# Editing a minibinder against leucine-rich repeat protein soc-2 homolog

The target was leucine-rich repeat protein soc-2 homolog from Ditrysia, possibly a single domain of it.

Target sequence: MDYGKIANNVLHWNYRGFTEFPLQCLHGEEDEITDIYLKENLISRIPSDIGKLNNLESLYLSGNDITELPREISKLTRLKCLDLSGNRLQYIPDEIGEVRNLKFLILDENEVCELPLRIAELRMLRYLSVCGNHVVDMVCF

Starting minibinder: MEEKKYKLKEMKVYKYKGHKFYVFIFENKNGKQALFLWRNKDDKISKEDHKKIKKEVLKEFLELF

The predicted pose of the binder on its target:
């Protein structure tokens, strides 16, 4: 199975038809990865082992079939950009507030009914998009 | 001083090809701004047009890009 090359700590996995997050393909290289592009795959679940990617800065998962964001997202302390648009999320865990460096959070076109209270703890946040969801209360800060 | 709290400063409505985007501009005590984008779920927009309007909105807020 060819998962492509790692080039400058970036994984280019857009449009690969992956049905699961290929985290096991990173065995021994978890600390090297800063950017993951997984746009337009068929992924339904983000594994809890995502928290092992200690240096991850950007995670692009738009256009998948993801139903939940694991609490271990809190371990991604260097994460600055998270794009989960076009998925099937119904809620965001409160632990998102522990991703202290998060600057960009894109949640467009999901099924989210309300944002978690701890999202207000994202003091570095510069851009939050929740277009096309069920969110009706925009008082988050 | 509660540096961590953002407060709503302004709300703008952007119109694009019959669609409406709501941009809420929050500002903290240090003058940092955060953008909060919202669109009604019933306002169906193509994926391509959605990307275009978001780029137009962000041009006004260069500090994010």
């Amino acid at each position: 199975m060819d998962y492509g090359k790692i080039a400058n700590n970036v994984l280019h996995w857009n449009y690969r038809g992956f049905t699961e997050f290929p985290l096991q393909c990173l065995h021994g290289e978890e600390d090297e990865i800063t950017d993951i592009y997984l746009k337009e795959n068929l992924i339904s679940r983000i594994p809890s082992d995502i928290g092992k990617l200690n240096n991850l800065e950007s995670l692009y998962l738009s256009g998948n079939d993801i139903t939940e964001l694991p609490r271990e997202i809190s371990k991604l302390t260097r994460l600055k950009c998270l794009d989960l648009s076009g998925n099937r999320l119904q809620y965001i865990p409160d632990e998102i507030g522990e991703v202290r460096n998060l600057k960009f959070l894109i949640l467009d076109e999901n099924e989210v009914c309300e944002l978690p209270l701890r999202i207000a703890e994202l003091r570095m946040l510069r851009y939050l998009s929740v277009c096309g969801n069920h969110v009706v209360d925009m008082v988050c800060f | 001083m509660e540096e961590k709290k953002y407060k709503l400063k302004e709300m703008k409505v952007y119109k694009y090809k019959g669609h409406k985007f709501y941009v809420f501009i929050f500002e903290n005590k240090n003058g940092k701004q955060a953008l909060f984008l919202w669109r009604n779920k019933d306002d169906k927009i193509s994926k391509e047009d959605h990307k275009k309007i978001k780029k137009e909105v962000l041009k006004e807020f260069l500090e994010l890009f």

Every structure and outcome described here came from a model's prediction, and none from an experiment.

## L58K

When introduced into the starting design, L58K was predicted to impair binding. L58, in the binder's helix, had rested against target Y127, whereas the mutant could not be placed reliably on the target. A charged lysine probably covered that aromatic ring less well than leucine. The starting design remained the parent, meaning the best design so far.

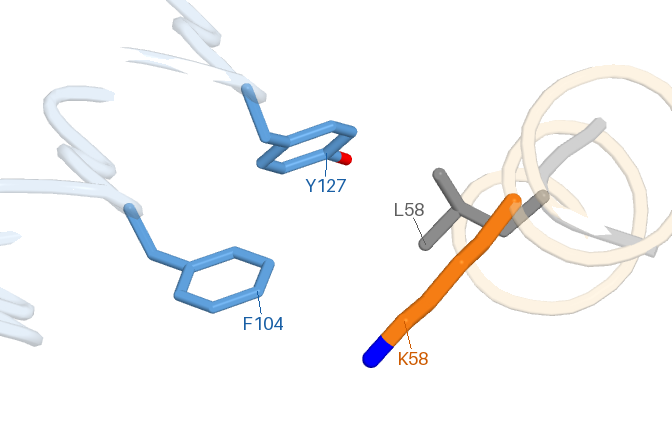
L58K overlaid on the parent's pose near target F104 and Y127, with the old side chain gray, the new one orange and target residues blue. Here and below, any dashes link polar atoms that lie close in one sampled model; the description keeps to bonds found in a majority of the models.

## K4L and L58K

Where K4L and L58K were made together, predicted affinity slipped. Binder K4, in a loop, had lain against target R123, pairing like charges. Leucine removed that charge, yet the mutant had no dependable binding mode. K4L evidently did not rescue L58K, and neither edit was kept.

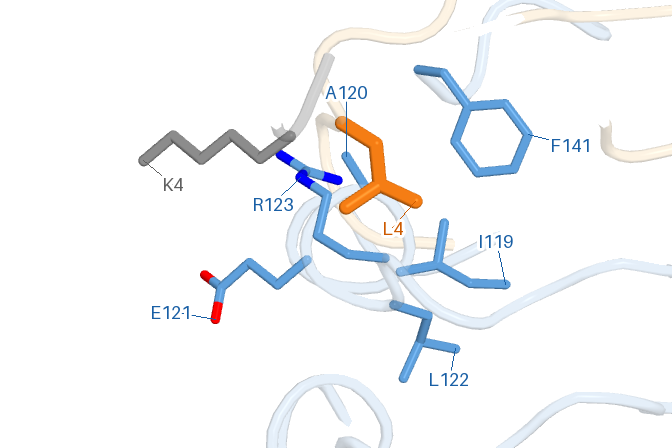
K4L overlaid on the parent's pose near target I119 to R123 and F141.

## K4L and N40K

As a result of K4L and N40K, computed affinity was lost. Binder loop residue N40 had made no lasting contact, and the mutant's placement was uncertain. Removing the like charge beside target R123 again failed to yield a better design, though the decline could not be assigned to either edit. The parent was retained.

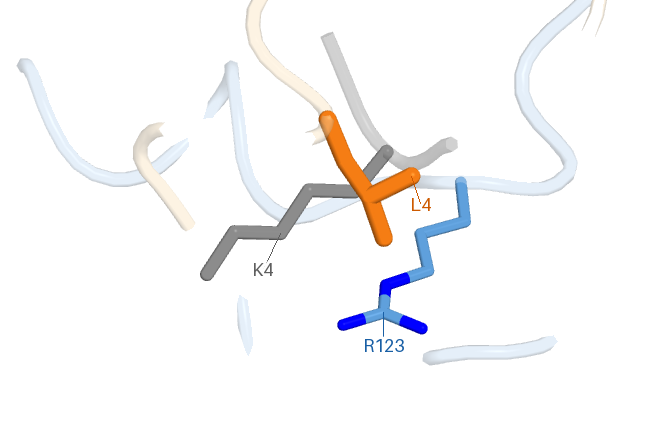
K4L beside target R123.

## Y6A

Under Y6A, predicted affinity moved downward. Y6, on the binder's first strand, had leaned on target R123 and hydrogen-bonded to the backbone of R123 and L125. Alanine has neither ring nor hydroxyl, which plausibly explained why the mutant found no clear position. The tyrosine stayed.

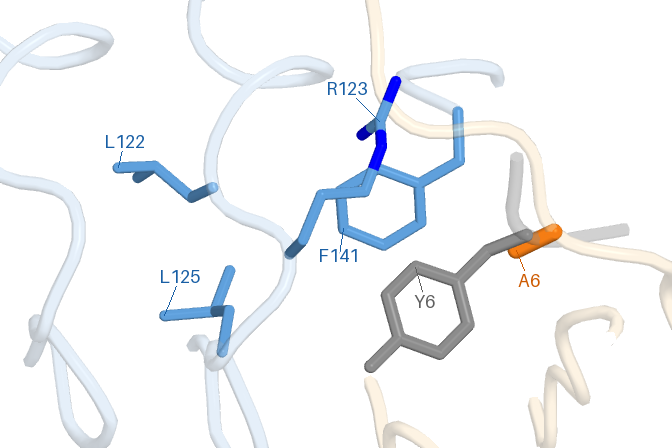
Y6A overlaid on the parent's pose near target L122, R123, L125 and F141.

## A34L and N40K

In the mutant carrying A34L and N40K, the modelled interaction was strengthened. On the binder's third strand, A34 had reached only target R126, but leucine contacted L125, R126, Y127 and F141. Binder K40 merely grazed target G132. Elsewhere, binder K4 gained contact with target F141 and a hydrogen bond to the V139 backbone, binder F26 met target M138, and binder Y6 lost its bonds to R123 and L125.

Fuller hydrophobic packing by leucine was the likeliest explanation, although the edits were not separated. This mutant became the parent.

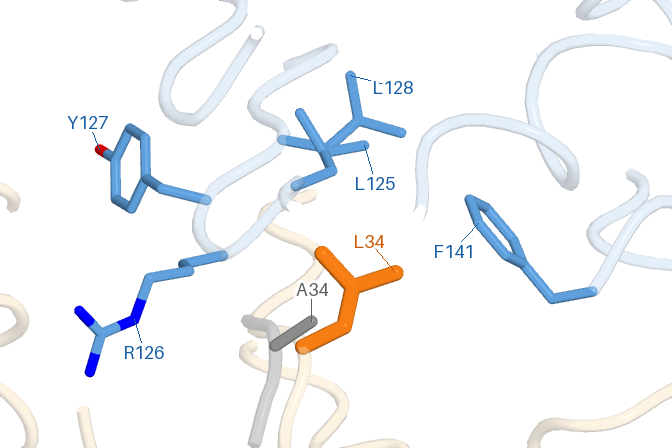
A34L among target L125, R126, Y127, L128 and F141.

## Y14F and F24M

When introduced together, Y14F and F24M impaired predicted binding. Y14, on the binder's first strand, had no persistent partner on the target, while F24, on the second, had touched target M138. The mutant's docking was unreliable, leaving the effects of the lost hydroxyl and the lost ring entangled. Both edits were dropped.

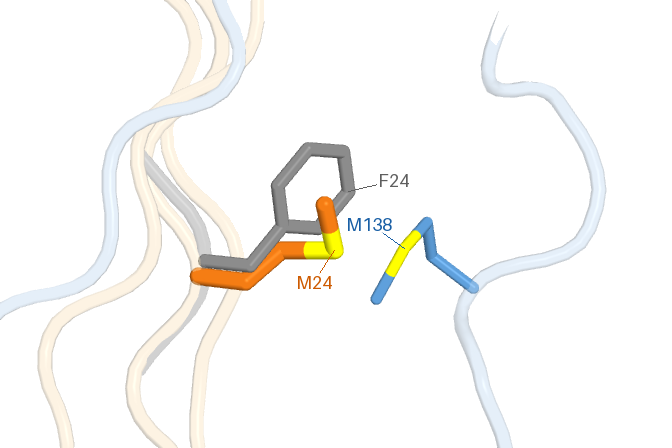
F24M beside target M138.

## F24M

Where F24M was made alone, computed affinity slipped. Methionine still met target M138, but binder K4 left target V139 and F141 for R123. A flexible chain may have supported this edge of the interface less well than a flat ring. The parent was unchanged.

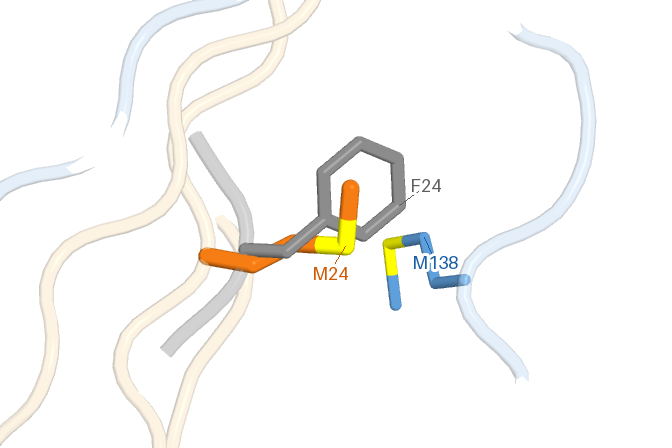
The single edit F24M next to target M138.

## F24H and F65A

As a result of F24H and F65A, predicted affinity was neither appreciably gained nor lost. Binder H24 touched target D137 instead of M138, and shortening the binder's terminal F65 removed its contact with target R126. Binder F26 and F36 also lost M138, and K4 lost its bond to V139. In exchange, binder F36 reached target V139, and Y6 regained its hydrogen bonds to the R123 and L125 backbone. These changes may have offset one another. Neither edit was carried forward.

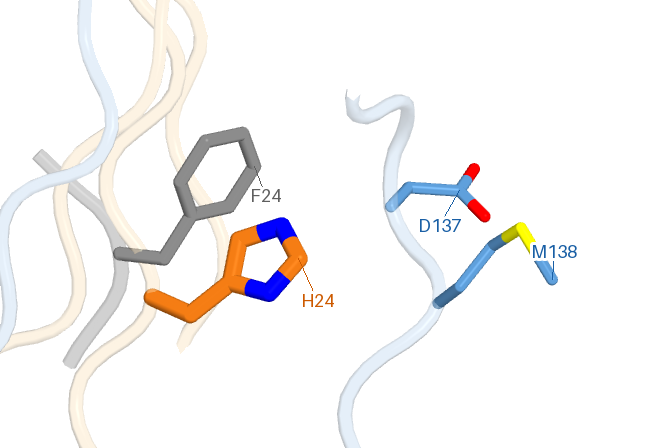
F24H near target D137 and M138.

## K4L and K5F

Under K4L and K5F, modelled affinity moved upward. Binder K4 had contacted target V139, C140 and F141, whereas leucine only brushed F141. Its loop neighbor K5 had pressed a positive charge against target R123, and phenylalanine kept that contact without the repulsion. Binder H50 exchanged packing for a hydrogen bond with target D108, and the binder's L64 backbone bonded to target R126.

An aromatic ring is a good partner for arginine, so K5F was a plausible source of the gain, but it was never tested alone. Both edits entered the parent.

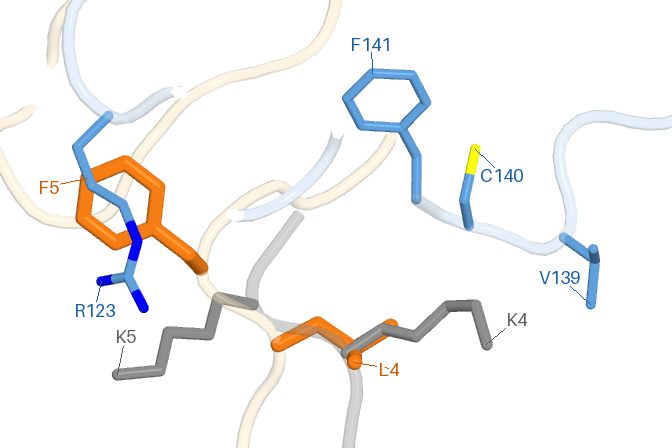
K4L and K5F near target R123, V139, C140 and F141.

## L37R and K41R

In the mutant carrying L37R and K41R, the predicted interaction was greatly weakened, and no reliable complex emerged. Binder L37 had paired its third-strand backbone with target L128 and V130, its side chain lying over Y127 and S129. Binder loop residue K41 had formed a salt bridge with target E111 and hydrogen bonds to the N110 and G132 backbone. Arginine could have put charge into a snug site at 37 or disturbed the geometry at 41. Both edits were discarded.

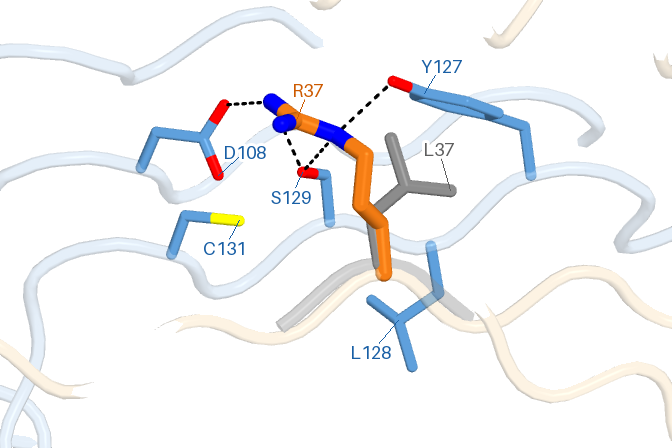
L37R near target D108, Y127, L128, S129 and C131.

## F36K and F65A

When introduced together, F36K and F65A severely impaired predicted binding and left the binder's position unresolved. F36, on the binder's third strand, had nestled among target L115, L128, V130, M138 and F141, while binder F65 had touched target F104 and R126. Because F65A had been tolerated alongside F24H in an earlier parent, suspicion fell mainly on placing lysine in a hydrophobic patch. The parent was kept.

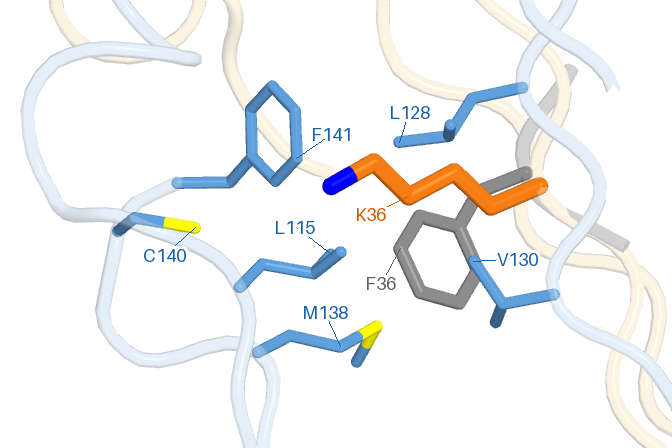
F36K overlaid on the parent's pose among target L115, L128, V130, M138, C140 and F141.

## L34D

Where L34D was made, computed affinity fell steeply. Binder L34 had fitted against target L125, R126, Y127 and F141, but the aspartate mutant had no trustworthy pose. Despite the nearby arginine, this site appeared to need nonpolar surface: a carboxylate is costly to bury, and aspartate is also a poor strand former. Leucine stayed.

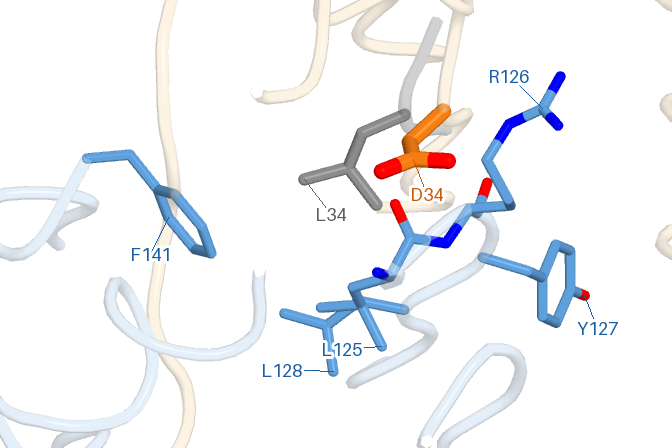
L34D overlaid on the parent's pose near target L125 to L128 and F141.

## Y22F

As a result of Y22F, much predicted affinity was lost. Y22, on the binder's second strand, had made no consistent contact with the target, yet without its hydroxyl this mutant could not be docked with confidence. The contacts did not explain the result, and the edit was not adopted.

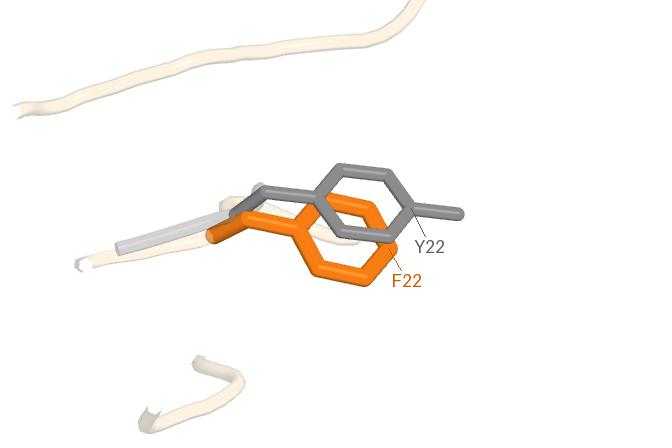
Y22F, with no target residue near enough to be drawn.

## K32N

Under K32N, modelled affinity moved downward. K32, on the binder's third strand, had lain along target R126. The shorter asparagine made no lasting contact, and the hydrogen bond from the binder's L64 backbone to R126 also disappeared. Lysine's long aliphatic stem may have helped position the arginine despite their like charges. K32 was retained.

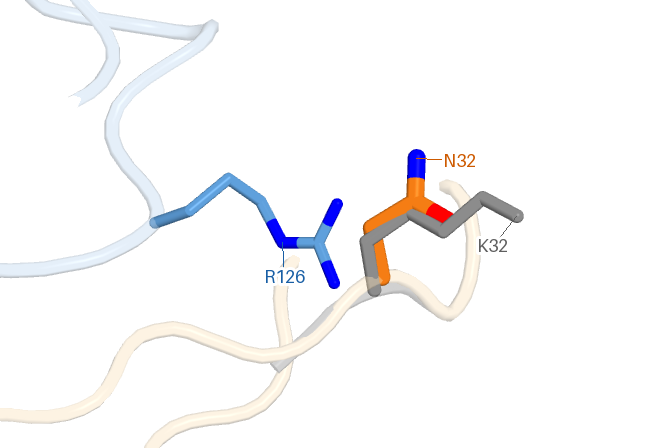
K32N beside target R126.

## F21W and L35Q

In the mutant carrying F21W and L35Q, the computed interaction was greatly weakened, with no well-defined binding mode. F21, on the binder's second strand, had touched target C131. Binder L35, on the third, had made backbone hydrogen bonds with target R126 and L128 while covering Y127. Tryptophan's bulk or glutamine's polarity could have been responsible. Neither edit was kept.

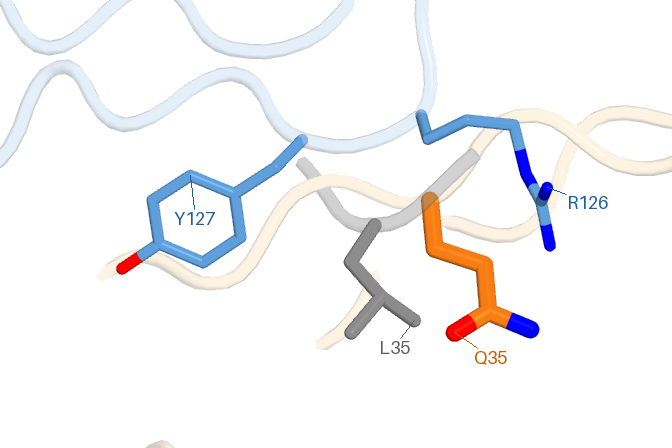
L35Q overlaid on the parent's pose near target R126 and Y127.

## W38A

When introduced into the parent, W38A greatly improved predicted binding. W38, at the end of the binder's third strand, had hydrogen-bonded to the backbone of target V135, whereas alanine only skimmed V130, C131 and V135. However, binder K41 gained a backbone hydrogen bond with target N133, and binder H50 returned from hydrogen bonding to packing against target D108. Removing the bulky indole may have let the following loop settle better on the target. This mutant became the parent.

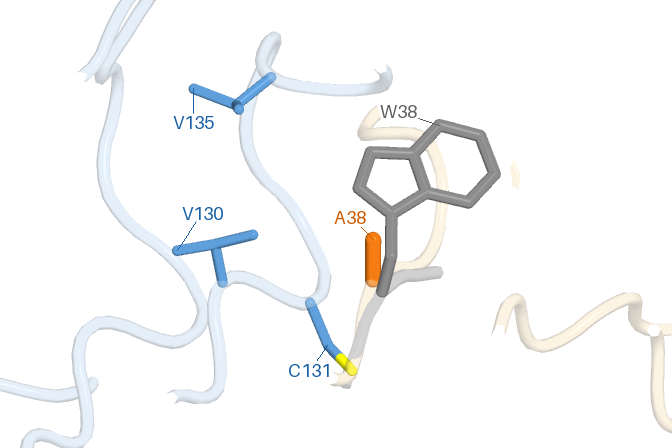
W38A near target V130, C131 and V135.

## M11K and Y22F

Where M11K and Y22F were made, predicted affinity was roughly preserved. Position 11, on the binder's first strand, stayed clear of the target with either side chain. Binder F22 now touched target V136, while binder F24 lost target M138 and binder F36 lost target F141. The contrast with Y22F alone suggested a dependence on context, whether from W38A or M11K. The parent was retained.

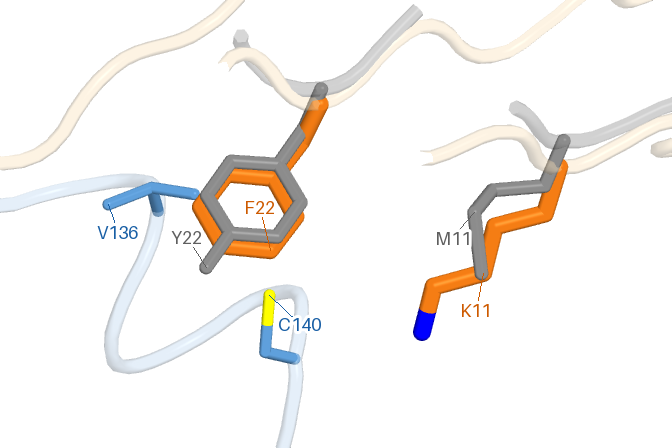
M11K and Y22F with target V136 and C140.

## The final design and the target's preferences

The best design carried K4L, K5F, A34L, W38A and N40K. It was predicted to bind far better than the starting design, with a confidently modelled interface.

Final sequence: MEELFYKLKEMKVYKYKGHKFYVFIFENKNGKQLLFLARKKDDKISKEDHKKIKKEVLKEFLELF

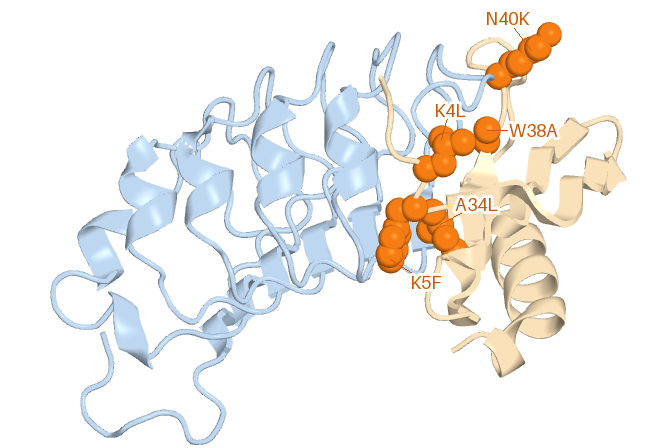
The final complex, with the target pale blue, the binder pale orange and side chains differing from the start as orange spheres.

The predictions favored a binder strand paired, backbone to backbone, with target R126 to V130 and lined with hydrophobic side chains. Binder L34 and F36 filled the patch around target L115, L125, L128, V130, M138 and F141, while L35 and L37, together with helix residue L58, covered target Y127. Every mutant that put a charged or polar residue at one of these positions fared worse, although only L34D and L58K were tested singly.

Around that core, the predictions favored aromatic rings at binder positions 5 and 6 near target L122, R123 and F141, a ring rather than methionine at 24, and lysine rather than asparagine at 32. Positive charge lay where the target offered acidic partners, with binder R39, K41 and K54 meeting target E109, E111 and D108, respectively. At binder position 38, the predictions favored a small side chain, making bulk there something to avoid even when it supplied a hydrogen bond.